# Mutating a minibinder against a gammaproteobacterial head protein

The starting design is an 88-residue helical minibinder that rests its second and fifth helices against a head protein from Gammaproteobacteria.

Target sequence: MFQDTKSLDSPIEDIIQNEPFWPTISINDFVKACRIPPVYNAEQSRNMLIMTMAGVNVDLTGFQQTAESDGYTSLDEMDNKLRKNKALISLYKEAIYQRAKAGLLVHFATLNQKPEAENLAKESKETHEALMTNSQRAIRTILGMTMVTVRLL

Starting binder sequence: SRREARRRRREERGDDEYFEVLMLILQGKEKMKEEARKIVAEEGLSLEEFLEEEMEEAEDLYEEGQISEVLYDAEMLVLEAAMEKVRQ

The two are predicted to dock like this:
């Protein structure tokens, strides 16, 4: 059973490590940016973010392979060298945050068995579709931004 | 309305096909642009009209609060670059 006090490790546990190419993800940043309801504790948000990061990284495998073959060692380096003003980092976080929020909303509704949870599950399904669509748009936009940045003068 | 017709086409076609057209345009090769033209011509659009509709959709979604400013700004940059490829 997990027994550590979170207050002693809060700054370290706030940062979720990622594959070297991808930026780390802050749980607090996710919660603030997406206005995650307080009913979701930090552990729930952390677990959903970890699962979502793995999935988004899989979706972007081809993008990563192309970037590394072009000599980039990280997404942050690409933003800097291509003078994208952190657009790639922001889109990557958008893809993760939207999808992770979608997962939290559905997961909460599924765990509740009351009539109110049934109505919330229906509303969460509609919100879930919008959040998933936005995640996919962010991923597709990352791919399009790369196509823009590889053109030669 | 023009907006309703645009959104009906997107709903019927699906997002993957629109993304495929966009990526073909961005490659910039005439062979790829010709393929993109064939796809959008099935719905009576030129490549320029297709991109204009995508720009209008992004603007409408942003104004409606459906997509973030970050996503909107980045999408517009990509669409503007694609328009440049079409107009070469």
């Amino acid at each position: 059973m997990f027994q550590d006090t979170k207050s002693l490790d809060s700054p370290i546990e706030d940062i979720i490590q990622n594959e070297p190419f991808w930026p780390t993800i802050s749980i607090n940043d996710f919660v603030k940016a997406c206005r995650i309801p307080p009913v979701y504790n930090a552990e729930q948000s952390r677990n959903m973010l970890i699962m979502t990061m793995a999935g988004v990284n899989v979706d972007l495998t081809g993008f990563q392979q192309t970037a590394e073959s072009d000599g980039y060692t990280s997404l942050d380096e690409m933003d800097n060298k291509l003078r994208k003003n952190k657009a790639l980092i922001s889109l990557y976080k958008e893809a993760i945050y939207q999808r992770a929020k979608a997962g939290l909303l559905v997961h909460f509704a599924t765990l509740n068995q009351k009539p109110e949870a049934e109505n919330l599950a229906k509303e969460s399904k509609e919100t879930h579709e919008a959040l998933m669509t936005n995640s996919q748009r962010a991923i597709r936009t990352i791919l399009g931004m790369t196509m823009v940045t590889v053109r030669l003068l | 309305s023009r907006r309703e017709a645009r959104r009906r086409r997107r709903e019927e076609r699906g997002d993957d096909e629109y993304f495929e057209v966009l990526m073909l345009i961005l490659q910039g090769k005439e062979k790829m642009k010709e393929e993109a033209r064939k796809i959008v011509a099935e719905e009576g659009l030129s490549l320029e009209e297709f991109l204009e509709e995508e720009m209008e959709e992004a603007e409408d979604l942003y104004e409606e609060g459906q997509i973030s400013e970050v996503l909107y700004d980045a999408e517009m940059l990509v669409l503007e670059a694609a328009m440049e490829k079409v107009r070469q």

The binder's helix 2 lies across target Arg140, Leu143 and Met147, and its helix 5 runs from target Ser90 and Leu91 past Arg137 and Thr141 to Val148. The loop preceding helix 5 forms hydrogen bonds with target Glu94 and Asn134. All structures and changes in binding described here are predictions, not measurements. Each variant is made from, and compared with, the best design so far, called the parent.

## 1. Ala5 to Arg

Ala5, in the binder's first helix, has no lasting contact with the target. The predicted effect of arginine here is essentially nil, and the parent stays. The longer side chain finds no steady partner either, which probably explains the indifference.

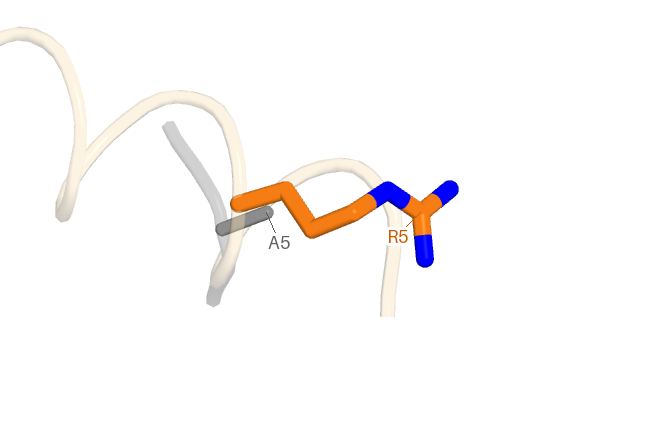
Ala5 to Arg, with the old side chain gray and the new one orange; target residues, blue in other close-ups, are too distant to appear. Throughout, dashed lines are the polar contacts of just the one model drawn; some don't hold up in repeat predictions, and the text doesn't count them.

## 2. Asp15 to Met

Asp15, in helix 2, only brushes target Thr133 and Arg140. For the methionine variant, predicted binding strength grows, and it becomes the parent.

Met15 lightly touches the same residues, plus target Gln136 and Arg137. The binder's loop also gains backbone hydrogen bonds to target Gln98 and Glu94 and packs against Asn134, although binder Glu75 loses its packing on target Thr141. A flexible, nonpolar side chain may suit the hydrocarbon portions of the arginines, but the gain could also come from the loop.

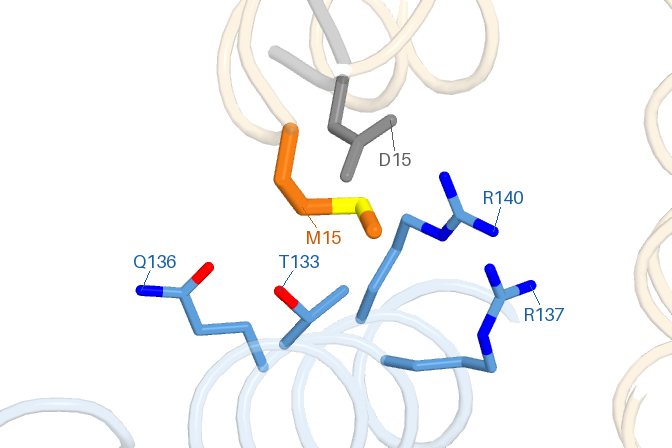
Asp15 to Met beside target Thr133, Gln136, Arg137 and Arg140.

## 3. Leu26 to Thr and Leu77 to Tyr

Leu26, in helix 2, rests on target Met147, while Leu77, in helix 5, has no steady partner. Together the mutations tend to worsen predicted binding, and neither is kept.

Thr26 meets target Val148 instead, and Tyr77 reaches target Lys84, Met145 and Val148. The loop, however, loses backbone hydrogen bonds to Gln98 and Glu94. The tyrosine's added contacts apparently do not offset the losses, though either mutation could be responsible.

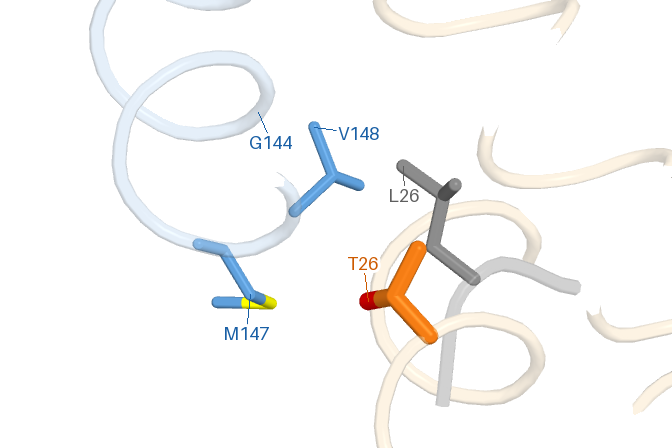
Leu26 to Thr near target Gly144, Met147 and Val148.

## 4. Phe19 to Asn and Glu20 to Lys

In helix 2, Phe19 lies against target Arg140 and Leu143, whereas Glu20 makes no persistent contact. The predicted shift in binding is upward, and both mutations are carried forward.

Asn19 retains the Arg140 contact but not Leu143, and Lys20 remains unengaged. A small polar residue may sit more comfortably beside the arginine, but the contacts do not explain the gain or assign it to one mutation.

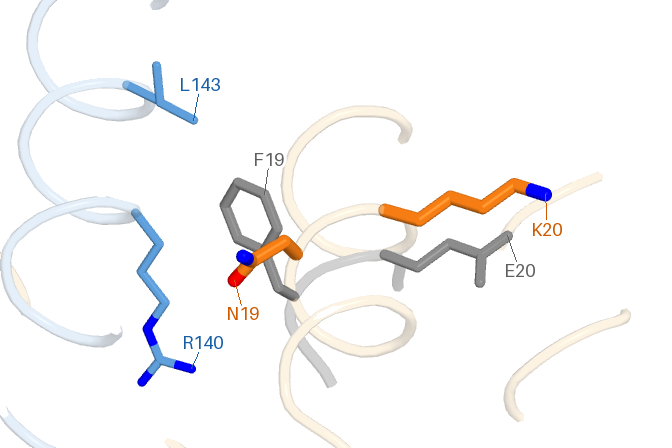
Phe19 to Asn and Glu20 to Lys, with target Arg140 and Leu143.

## 5. Tyr18 to Asn and Leu61 to Ala

Tyr18, in helix 2, grazes target Arg140, and Leu61, in helix 4, packs against target Arg137. For this variant, computed binding strength shrinks sharply, so the parent stands.

Asn18 still grazes Arg140, but Ala61 scarcely reaches Arg137. The binder shifts on the target, losing the loop's bond to Gln98. Weaker support for Arg137 is a plausible cause, although position 18 may contribute.

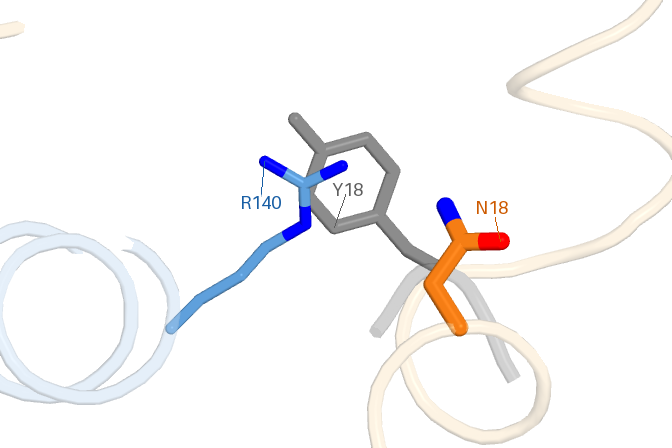
Tyr18 to Asn beside target Arg140.

## 6. Val78 to Thr and Gln88 to Ser

Val78, in helix 5, sits on target Gly144 and Met145, and the terminal Gln88 just touches target Arg151. The pair tends to weaken modelled binding and is discarded.

Thr78 keeps only Gly144, and Ser88 has no stable contact. Threonine resembles valine in shape, but its hydroxyl probably suits this nonpolar patch poorly; an effect of Ser88 cannot be excluded.

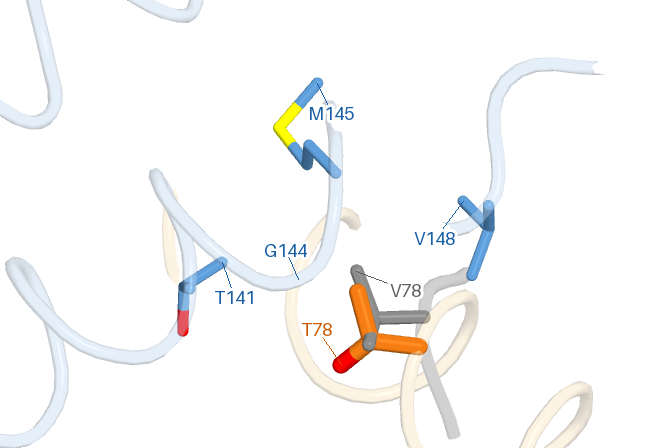
Val78 to Thr against target Thr141, Gly144, Met145 and Val148.

## 7. Gln66 to Lys and Ile67 to Lys

In the loop, the backbone of Gln66 bonds to target Gln98, and Ile67 packs against target Asn134 and Arg137. Predicted binding moves steeply downward, and the parent is retained.

Lys66 has no lasting contact, Lys67 places positive charge near Arg137, and binder Ser68 loses its hydrogen bonding to target Glu94. Lost packing, compounded by repulsion, probably unseats the loop.

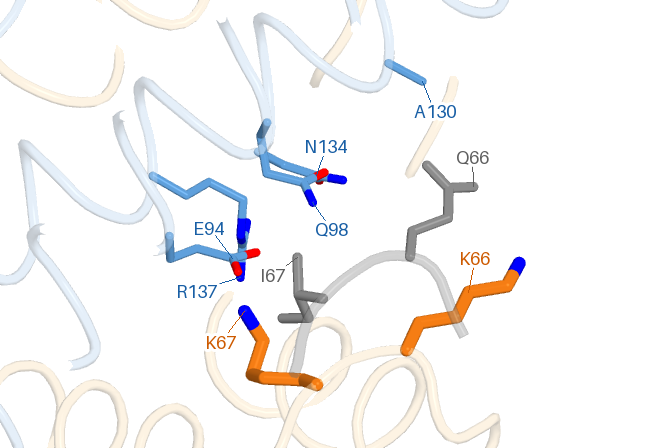
Gln66 to Lys and Ile67 to Lys among target Glu94, Gln98, Asn134 and Arg137.

## 8. Val78 to Leu

This variant changes only Val78, which covers target Gly144 and Met145. With leucine, expected binding strength shrinks, and valine stays.

Leu78 touches target Thr141, Gly144 and Val148 but not Met145, and binder Ala74 parts from target Leu91. The larger side chain may lever helix 5 away. Threonine also lost Met145, suggesting that the site prefers a residue both compact and nonpolar.

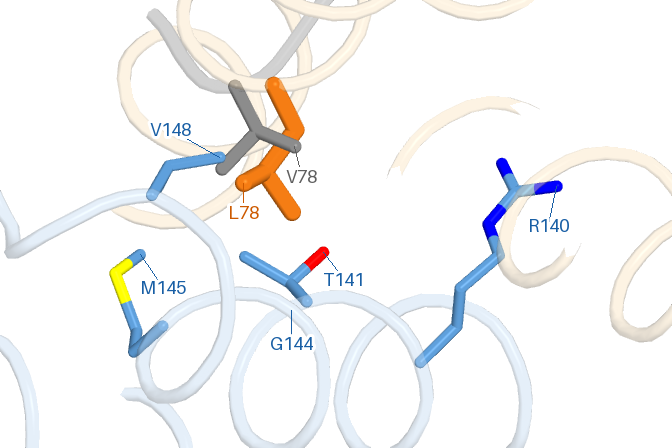
Val78 to Leu with target Thr141, Gly144, Met145 and Val148.

## 9. Leu61 to Tyr

Consider tyrosine in place of Leu61, the helix 4 residue lying on target Arg137. It greatly worsens predicted binding and is not adopted.

Tyr61 still packs on Arg137, but binder Ile67 no longer does, and the loop's bond to Gln98 disappears. The ring may crowd the loop. Taken with the alanine variant, this suggests that leucine is about the size the space allows.

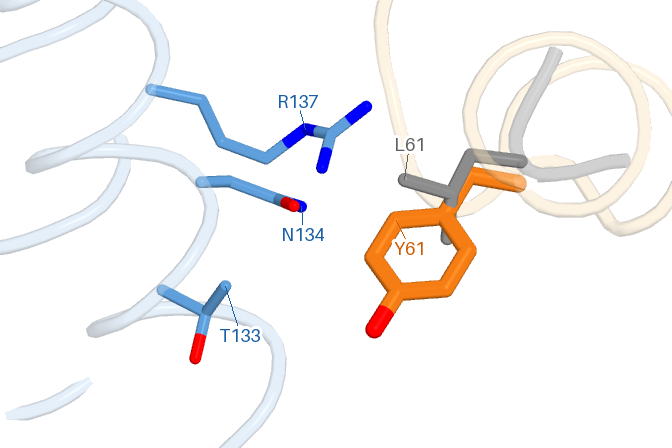
Leu61 to Tyr near target Thr133, Asn134 and Arg137.

## 10. Ser68 to His and Leu71 to Ala

Ser68, in the loop, bonds to target Glu94 through backbone and side chain. Leu71, in helix 5, nestles among target Leu91, Glu94, Arg137, Ala138 and Thr141. The computed change in binding is strongly downward, leaving the parent in place.

His68 only skims Glu94, Ala71 only skims Leu91, and binder Ile67 loses its packing. Broken hydrogen bonds and a vacated pocket could each be costly, and their shares cannot be separated.

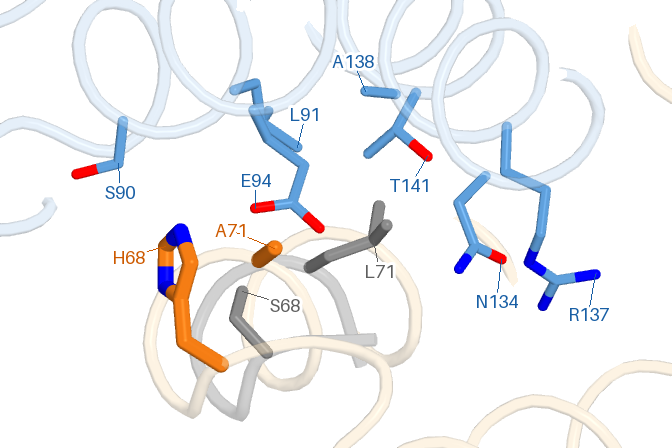
Ser68 to His and Leu71 to Ala, with target Leu91, Glu94, Arg137, Ala138 and Thr141.

## 11. Gln66 to Thr and Ser68 to Arg

These loop positions supply the hydrogen bonds to target Gln98 and Glu94, respectively. For the double variant, predicted binding strength falls markedly, and both mutations are dropped.

The Thr66 backbone bonds to target Asn134 instead. Arg68 forms a salt bridge with Glu94 and a hydrogen bond to the backbone of target Ala33, yet binder Ile67 again loses its packing. As with histidine, bulk at position 68 may displace the loop, although Thr66 could share the blame.

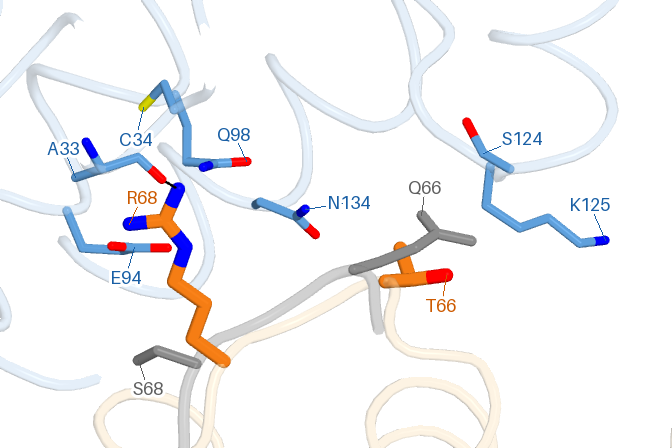
Gln66 to Thr and Ser68 to Arg near target Ala33, Glu94, Gln98 and Asn134.

## 12. Glu57 to His and Ile67 to Ala

Glu57, in helix 4, lightly contacts target Arg137, while Ile67 lies on both Arg137 and Asn134. These mutations together worsen modelled binding severely and are set aside.

His57 grazes target Thr133, Ala67 hardly reaches Asn134, and the loop's backbone bonds to Gln98 and Glu94 vanish. Like the lysine variant, this suggests that isoleucine holds the loop in position, though removing an acid near Arg137 may also matter.

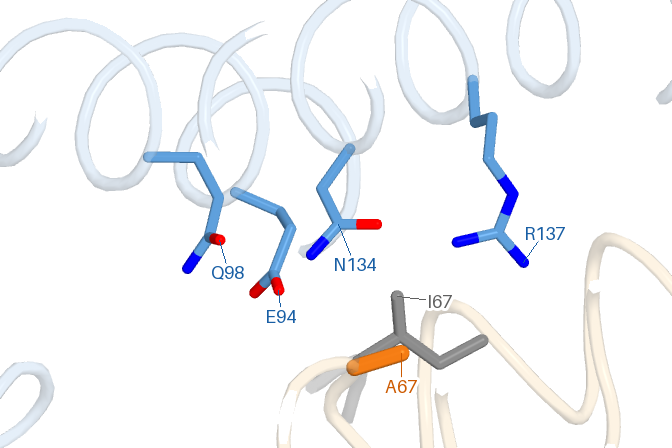
Ile67 to Ala with target Glu94, Gln98, Asn134 and Arg137.

## 13. Ala81 to Lys

Ala81, late in helix 5, makes marginal contact with target Val148. With lysine, predicted binding shows no clear movement, so the parent is unchanged. Lys81 does pack against Val148, but contact at this edge of the interface seems to add little.

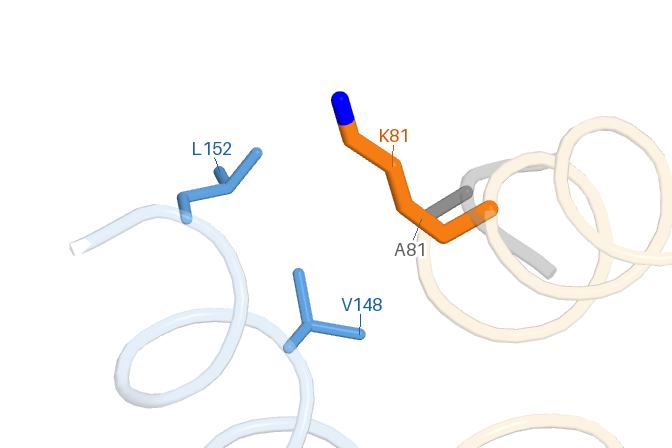
Ala81 to Lys beside target Val148 and Leu152.

## 14. Tyr18 to Ser and Gln66 to Leu

Tyr18 brushes target Arg140, and Gln66 bonds through its backbone to target Gln98. For this variant, predicted binding strength grows, and it becomes the parent.

Leu66 preserves the backbone bond, which the lysine and threonine variants lost, and adds packing against target Lys125. Ser18 remains peripheral, while binder Asn19 gains a hydrogen bond to Arg140 and Ile67 loses its packing on Arg137. Leucine may suit the lysine's hydrocarbon stem, and serine may free space near Arg140; neither mutation is tested alone.

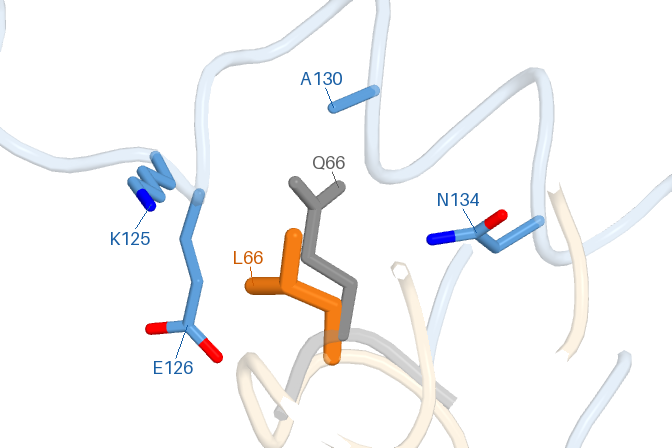
Gln66 to Leu near target Lys125, Glu126, Ala130 and Asn134.

## 15. Glu57 to Tyr

Consider tyrosine in place of Glu57, which just reaches target Arg137. It tends to worsen predicted binding, and glutamate is retained.

Tyr57 packs against Arg137, but binder Met15 loses its packing on Arg140, and the Leu66 backbone switches from Gln98 to Asn134. As in the histidine variant, exchanging an acid for a ring may disturb the arrangement around Arg137.

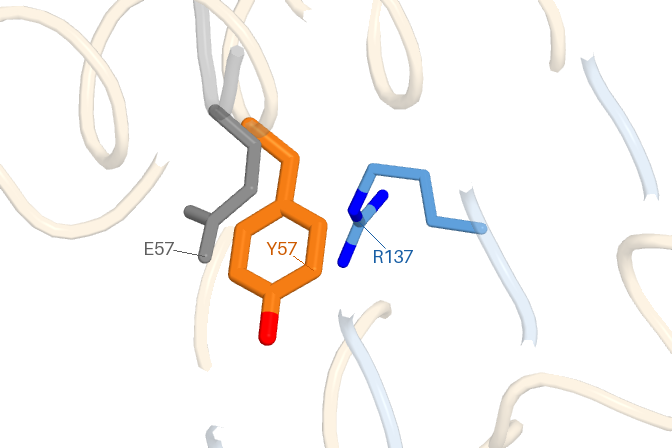
Glu57 to Tyr beside target Arg137.

## The final design and what the target favors

The best design overall is variant 14, which is predicted to bind far better than the start. It carries Asp15 to Met, Tyr18 to Ser, Phe19 to Asn, Glu20 to Lys and Gln66 to Leu.

Final binder sequence: SRREARRRRREERGMDESNKVLMLILQGKEKMKEEARKIVAEEGLSLEEFLEEEMEEAEDLYEEGLISEVLYDAEMLVLEAAMEKVRQ

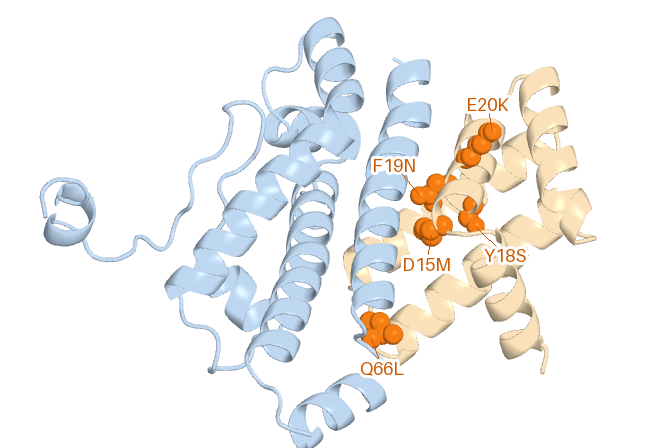
The final complex, with the target pale blue, the binder pale orange and the mutated side chains as orange spheres.

The predictions favor a closely seated binder loop: leucine at 66 against target Lys125, with its backbone bonded to Gln98; isoleucine at 67 on Asn134; and a small hydrogen-bonding serine at 68 facing Glu94. In helix 5, they favor keeping Leu71 in the pocket between target Leu91 and Thr141, and compact Val78 over Gly144 and Met145.

Target Arg137 and Arg140 are met by nonpolar packing from binder Met15 and Leu61, a hydrogen bond from Asn19, and salt bridges from Glu54 and Glu75, the last two positions untested. Binder Leu26 covers target Met147.

The models argue against rings at binder positions 57 and 61 and extra bulk at 78. Less certainly, because the mutations came in pairs, they disfavor positive charge at 67, large residues at 68, polarity at 78 and truncation at 61, 67 or 71. New contacts tend not to pay when they cost the loop its hold on target Glu94 and Gln98.